Mutating a minibinder against a PemK-like protein

The target is a PemK-like protein from Bacillota: MDLPRLVQSKDIHRGKIFYVALPYTQGRPFRFVEKDGQHEDLYRIIERPDGFEGVSEPETGKRRSESLEVVTGIKLRPCIIIQKDQYNHNEKYPFVVVLPIATLTKEHKQRPIFKRLIEHNDLDQFYYLGNDCYITVNDPKRVYKNTLFYVEGRLKIEESDIDMDELMMRFAECLAVKKIRSE

The starting minibinder is: MKKRKRIVDLKLDDDPEEKREDNVLVIRVPPRQVQILIFDDDGNLKKAFLVQTPPGGRIEIDE

All structures and effects on binding here are computed predictions, not measurements.

The first mutant, p.Ile27His, alters binder strand 3, whose contacts are unknown because the starting design cannot be placed reliably on the target. Its predicted consequence for complex formation is negligible. The placement stays uncertain, and the start remains the parent sequence.

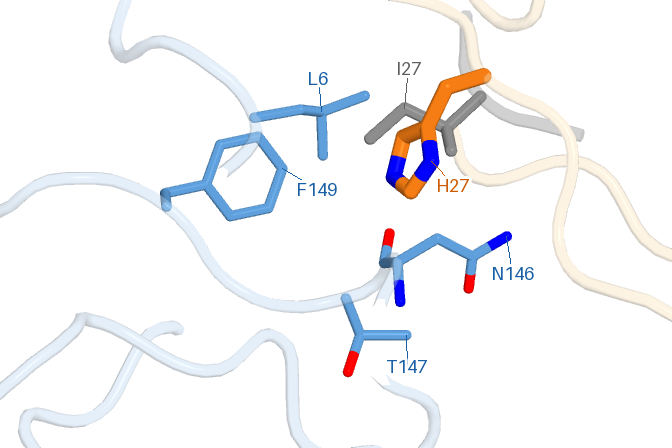
p.Ile27His near target Leu6, Asn146, Thr147 and Phe149, with the old side chain gray, the new one orange and target residues blue. Throughout, dashed lines are the polar contacts of just the one model drawn; the discussion ignores those that don't recur across predictions.

Next, p.Gln52Arg replaces a strand 5 glutamine with no established partner. Modelled binding stays about as before. The arginine forms a salt bridge with target Glu69, apparently not enough by itself, and is not kept.

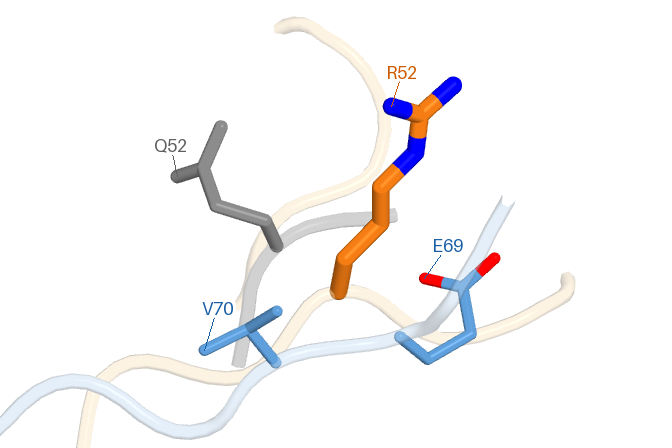
p.Gln52Arg with target Glu69 and Val70.

The mutant p.Glu17Leu + p.Arg20Lys + p.Leu37Phe changes a loop and strands 2 and 4, all without known contacts. Binding is presumably maintained. No dependable interface emerges, and the parent sequence stands.

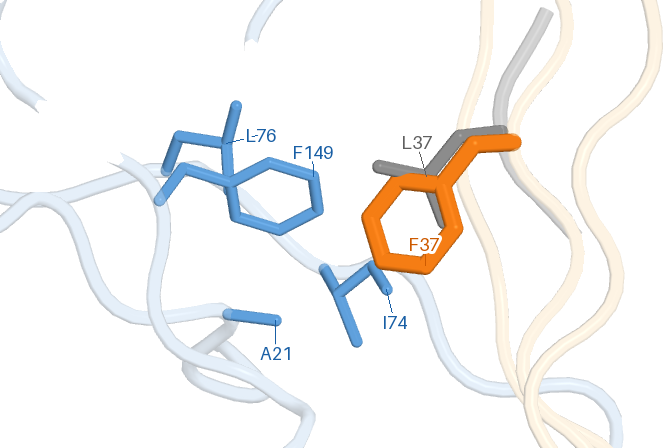
p.Leu37Phe with target Ala21, Ile74, Leu76 and Phe149.

In p.Phe39Ser + p.Asp42Ala + p.Arg58Ile, the old residues, in strand 4, a loop and strand 6, again have no assigned partners. The calculation predicts weaker binding, and the mutant is dropped. Losing an aromatic ring or a charge could matter, but no reliable complex shows which.

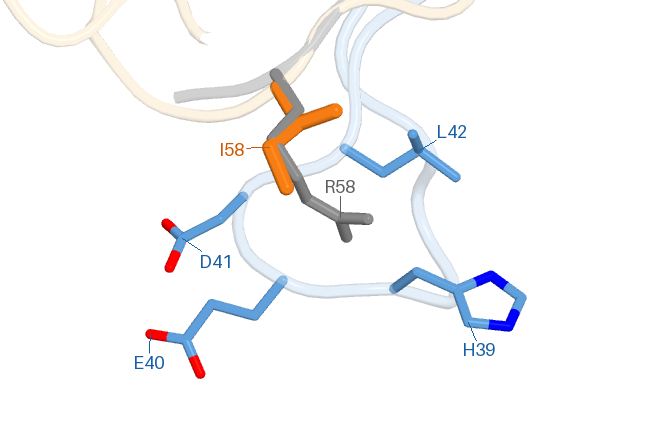
p.Arg58Ile with target His39, Glu40, Asp41 and Leu42.

For p.Gln35Asn + p.Thr53Val + p.Pro55Ala, which alters strand 4 and the loop after strand 5, the original contacts are likewise unknown. We would expect weaker binding than the parent's. The mutant is discarded, with no contacts to explain the decline.

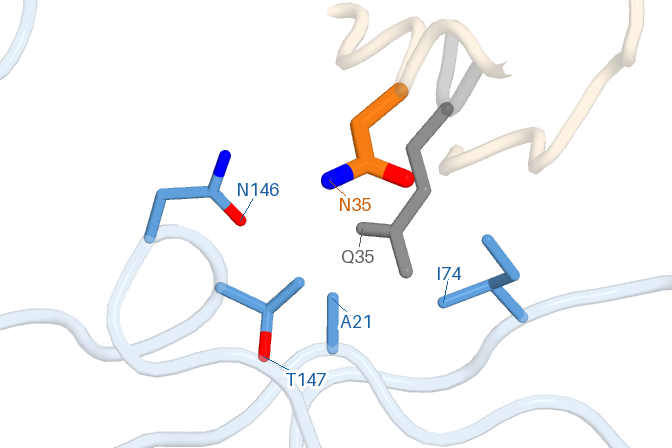
p.Gln35Asn with target Ala21, Ile74, Asn146 and Thr147.

The mutant p.Gln35Val + p.Pro55Ile + p.Arg58Thr puts branched side chains at three of those still unplaced positions. The predicted consequence is a loss, so it is set aside. Each position has now appeared in two weaker mutants, but never alone, leaving the cause open.

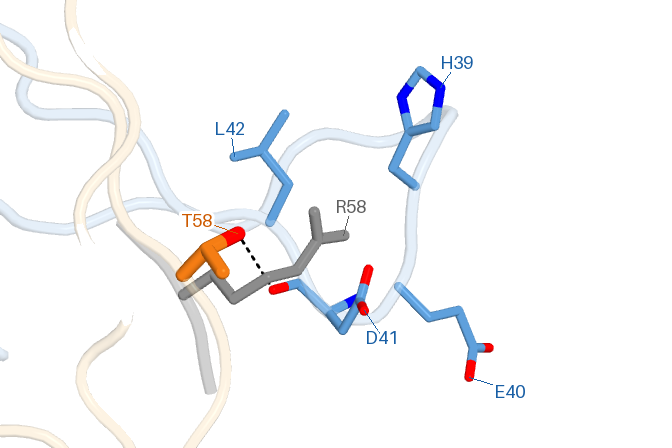
p.Arg58Thr with target His39, Glu40, Asp41 and Leu42.

Next, p.Gly43Ala + p.Leu50Tyr + p.Glu60Val changes a loop and strands 5 and 6, also without defined partners. Modelled binding holds roughly steady. Docking remains uncertain, and the parent sequence is unchanged.

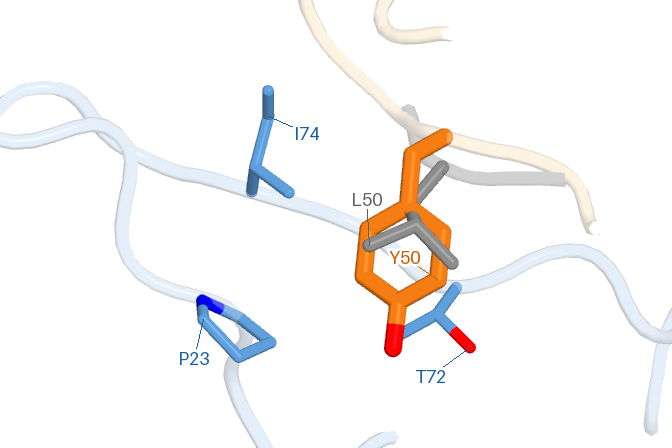
p.Leu50Tyr with target Pro23, Thr72 and Ile74.

The mutant p.Val29Leu + p.Pro31Asp + p.Gln52Arg combines the earlier arginine with changes at the end of strand 3 and in the following loop, where contacts are undefined. Binding is presumably enhanced, and this becomes the parent sequence. The binder now has a credible placement, with Leu29 against target Tyr144, Arg52 against target Glu69 and Asp31 without a lasting partner. Since the arginine alone made no difference, at least one of the other mutations seems necessary, perhaps the longer leucine reaching the aromatic ring.

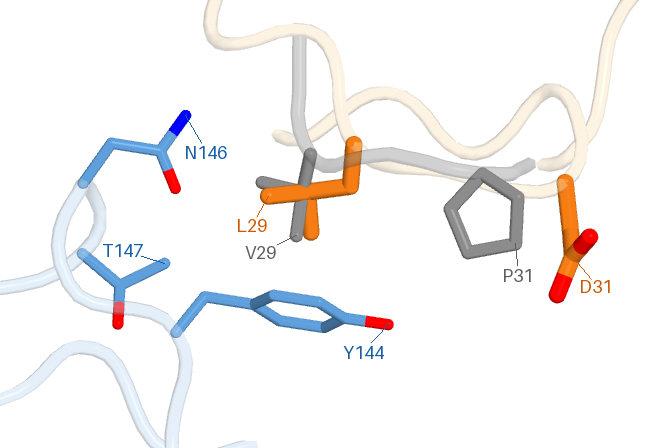
p.Val29Leu + p.Pro31Asp with target Tyr144, Asn146 and Thr147.

In p.Glu17Gln + p.Ile27Gly + p.Leu37Arg, the old loop glutamate grazes target Asn146, the isoleucine brushes target Leu6, Asn146 and Phe149, and the leucine rests on target Phe149. Binding is predicted to weaken sharply, and the mutant is rejected. The defined complex disappears. Stripping away one hydrophobic side chain and putting a charge in place of another probably spoils the patch around the target's Phe149, though the effects cannot be separated.

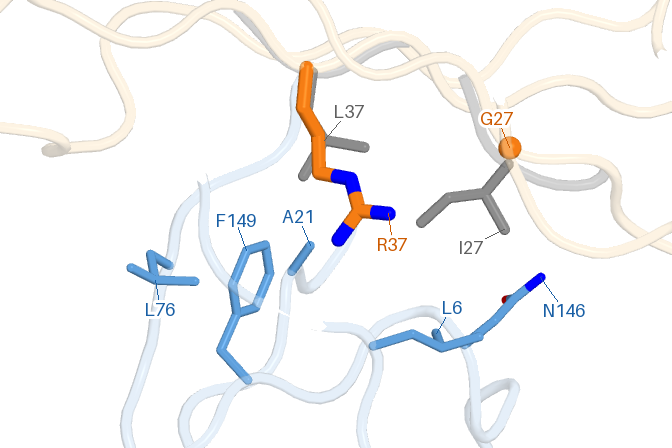
p.Leu37Arg + p.Ile27Gly with target Leu6, Ala21, Leu76, Asn146 and Phe149.

The mutation p.Ile59Lys replaces a strand 6 residue nestled against target Tyr43 and Ile45. We would expect far weaker binding than the parent's, so isoleucine stays. This single change removes any reliable docking, likely because a charged amine is costly to bury against nonpolar side chains.

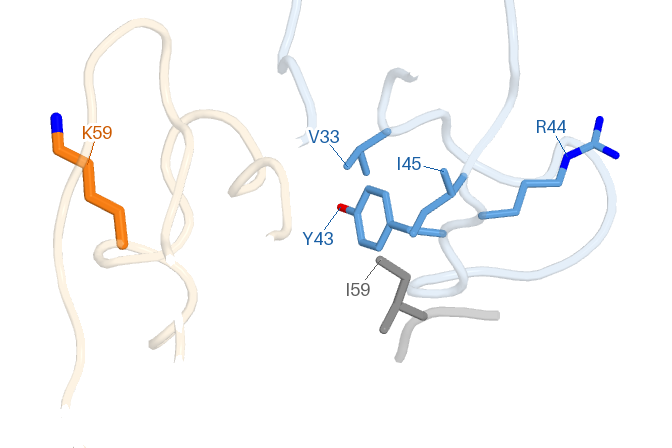
p.Ile59Lys, laid onto the parent's pose, with target Val33, Tyr43, Arg44 and Ile45.

The mutant p.Asn23Glu + p.Asn44Tyr + p.Pro54Thr alters three loop residues: Asn23 skims target Leu3, Asn44 has no regular partner, and Pro54 lies against target Tyr43. The predicted consequence is a large loss, and the parent is retained. The placement becomes uncertain again. Losing the rigid proline ring against the tyrosine is one plausible cause among the three mutations.

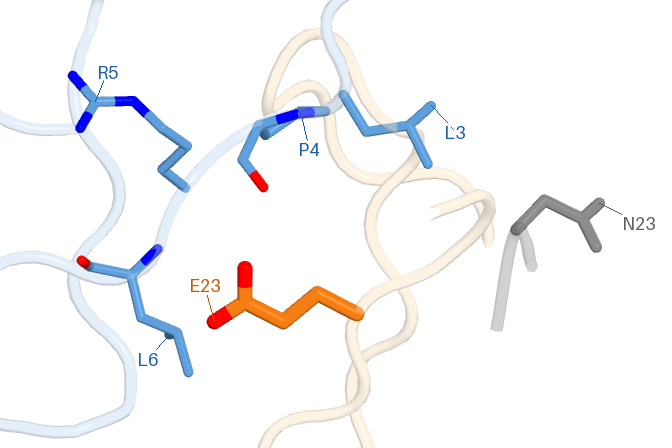
p.Asn23Glu, laid onto the parent's pose, with target Leu3, Pro4, Arg5 and Leu6.

Next, p.Ala48Gly removes a methyl group from strand 5, where the alanine both touches target Ile74 and hydrogen-bonds to it backbone to backbone. The modelled complex strengthens, giving a new parent sequence. Gly48 keeps the backbone bond, while binder Leu37 and Leu45 gain contact with that isoleucine. The methyl may have been keeping these larger side chains from settling in.

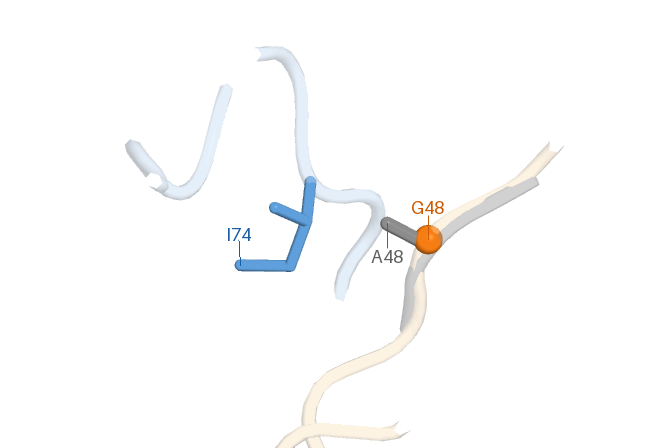
p.Ala48Gly with target Ile74.

In p.Asp22Gly + p.Arg32Gly + p.Leu50Gln, the loop aspartate grazes target Leu3 and the strand 4 arginine has no steady partner. The leucine pairs its backbone with target Thr72 and leans on that residue and target Ile74. Binding is presumably enhanced, and all three mutations are carried forward. Gln50 keeps the backbone bond and the isoleucine contact, and the glycines add no new contacts. Binder Pro30 now meets target Pro94, and binder Asp31 touches and hydrogen-bonds to target Tyr144. However, binder Leu29 leaves target Thr147, and binder Arg52 loses a salt bridge to target Glu69. A better seating of the loop after strand 3 may explain the gain, though no one mutation can be credited.

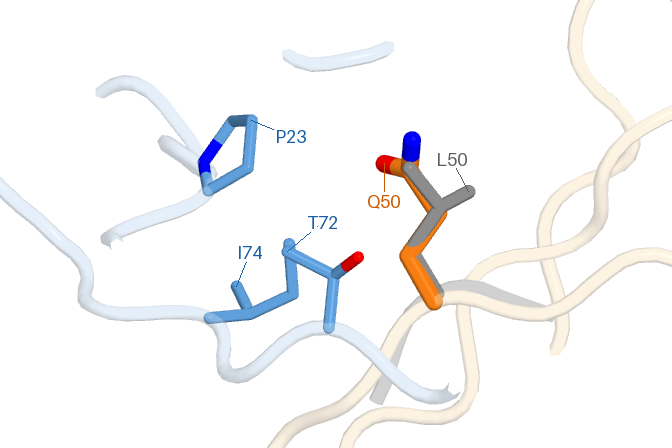
p.Leu50Gln with target Pro23, Thr72 and Ile74.

The mutant p.Arg52His + p.Arg58Lys + p.Glu60Gly changes strands 5 and 6. Arg52 only brushes target Glu69. Arg58 bonds to the backbone of target Asp41 and Tyr43, forms a salt bridge with the aspartate and rests on target Leu42, while Glu60 also pairs with the tyrosine's backbone. Binding is predicted to be essentially unchanged, so the parent stays. Lys58 and Gly60 preserve the backbone bonds, although the old arginine's salt bridge and packing go. His52 pairs with the backbone of target Val70, and binder Lys5, Thr53 and Ile59 gain contacts with target Asp36, Glu69 and Arg44, respectively. These gains may offset the losses, with strand pairing doing much of the holding.

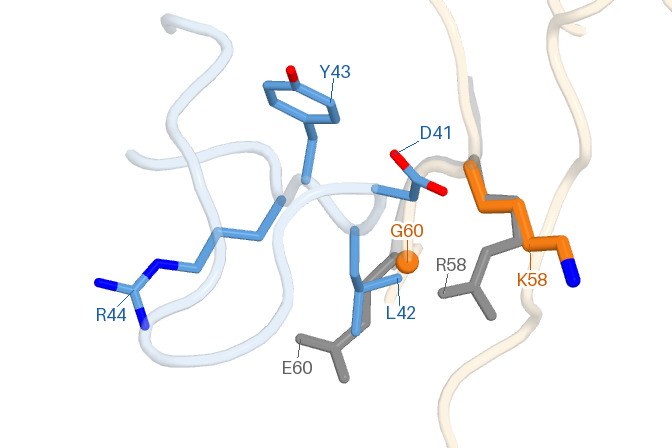
p.Arg58Lys + p.Glu60Gly with target Asp41, Leu42, Tyr43 and Arg44.

In p.Asp40Glu + p.Gly43Gln + p.Glu60Asn, the loop residues Asp40 and Gly43 lightly touch the target, the former at Leu3 and the latter at Asp2, Pro4 and Arg154. Glu60 pairs with the backbone of target Tyr43. We would expect much weaker binding than the parent's, and the mutant is dropped. No trustworthy complex remains. Because binder position 60 accepted glycine in the previous mutant, crowding or distortion of the loop seems likelier, though an effect of asparagine is not excluded.

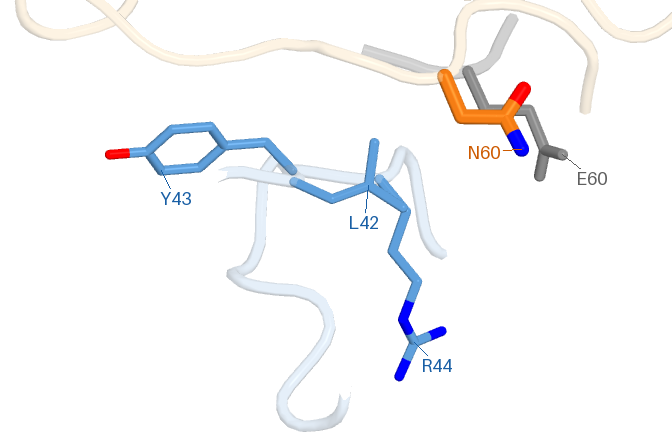
p.Glu60Asn with target Leu42, Tyr43 and Arg44.

The mutant p.Gln35Ile + p.Phe49Leu + p.Thr53Leu installs three aliphatic side chains. Gln35 hydrogen-bonds to the backbone of target Ala21 and contacts target Ile74, Phe49 lies on target Ile45 and Val71, and Thr53 on target Val33. The predicted consequence is a gain, making this the parent sequence. Ile35 only skims target Ala21 and Thr147, Leu49 keeps the valine contact, and Leu53 shifts to target Tyr43. Binder Pro30 parts from target Pro94, and binder Leu45 from target Ile74. Extra nonpolar cover for the tyrosine may help, but with so much lost, the contacts do not clearly explain the result.

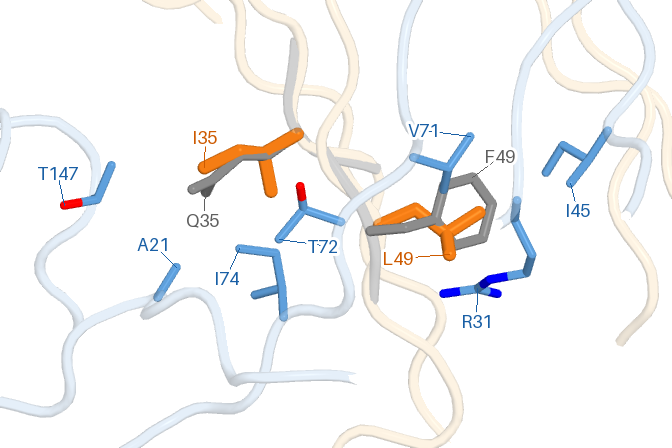
p.Phe49Leu + p.Gln35Ile with target Ala21, Arg31, Ile45, Val71, Thr72, Ile74 and Thr147.

The mutation p.Gln33Thr replaces a strand 4 residue with no lasting target contact. Modelled binding stays about the same, and the parent is kept. Thr33 also finds no partner, which probably explains the tolerance, although hydrogen bonds from binder Arg28 to target Asn146 and from binder Asp31 to target Tyr144 disappear.

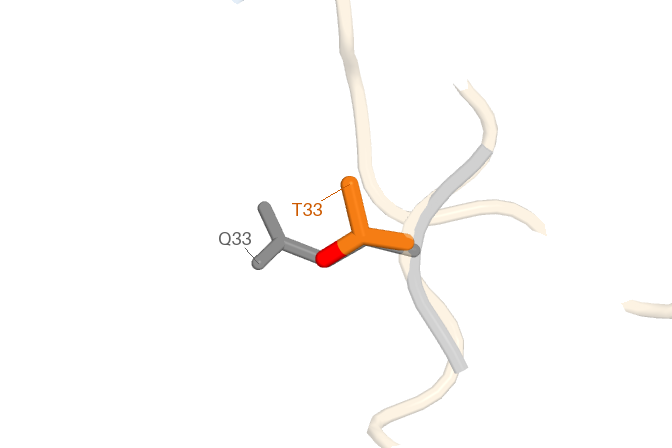
p.Gln33Thr, with no target residue close enough to be drawn.

The best design carries p.Asp22Gly + p.Val29Leu + p.Pro31Asp + p.Arg32Gly + p.Gln35Ile + p.Ala48Gly + p.Phe49Leu + p.Leu50Gln + p.Gln52Arg + p.Thr53Leu. It has a confidently modelled interface and is predicted to bind far better than the start.

Its sequence is: MKKRKRIVDLKLDDDPEEKREGNVLVIRLPDGQVIILIFDDDGNLKKGLQVRLPPGGRIEIDE

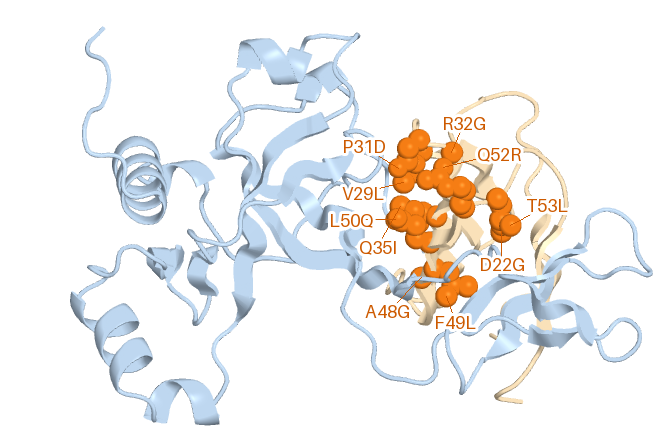
The whole final complex, with the target pale blue, the binder pale orange and side chains that differ from the start as orange spheres.

For this target, the predictions favor a binder that pairs backbone with backbone along two stretches: binder positions 48 and 50 with target Ile74 and Thr72, and binder positions 58 and 60 with target Asp41 and Tyr43. Position 48 does better as glycine than alanine, while 50, 58 and 60 keep their pairing with more than one side chain.

Around these strands, the predictions favor nonpolar cover. Binder Ile59, Leu53 and Pro54 gather on target Tyr43, binder Leu49 and Val51 on target Val71, and binder Leu25, Ile27 and Leu37 on target Phe149. Binder Phe39 covers target Leu3, Pro4 and Leu76, and binder Leu29 and Pro30 meet target Tyr144, where binder Asp31 adds a hydrogen bond. Salt bridges appear less decisive.

The clearest thing to avoid is lysine at binder position 59. On the weaker evidence of combined mutations, the predictions also argue against glycine at 27, arginine at 37, replacing Pro54 and enlarging the loop residues at 40 and 43.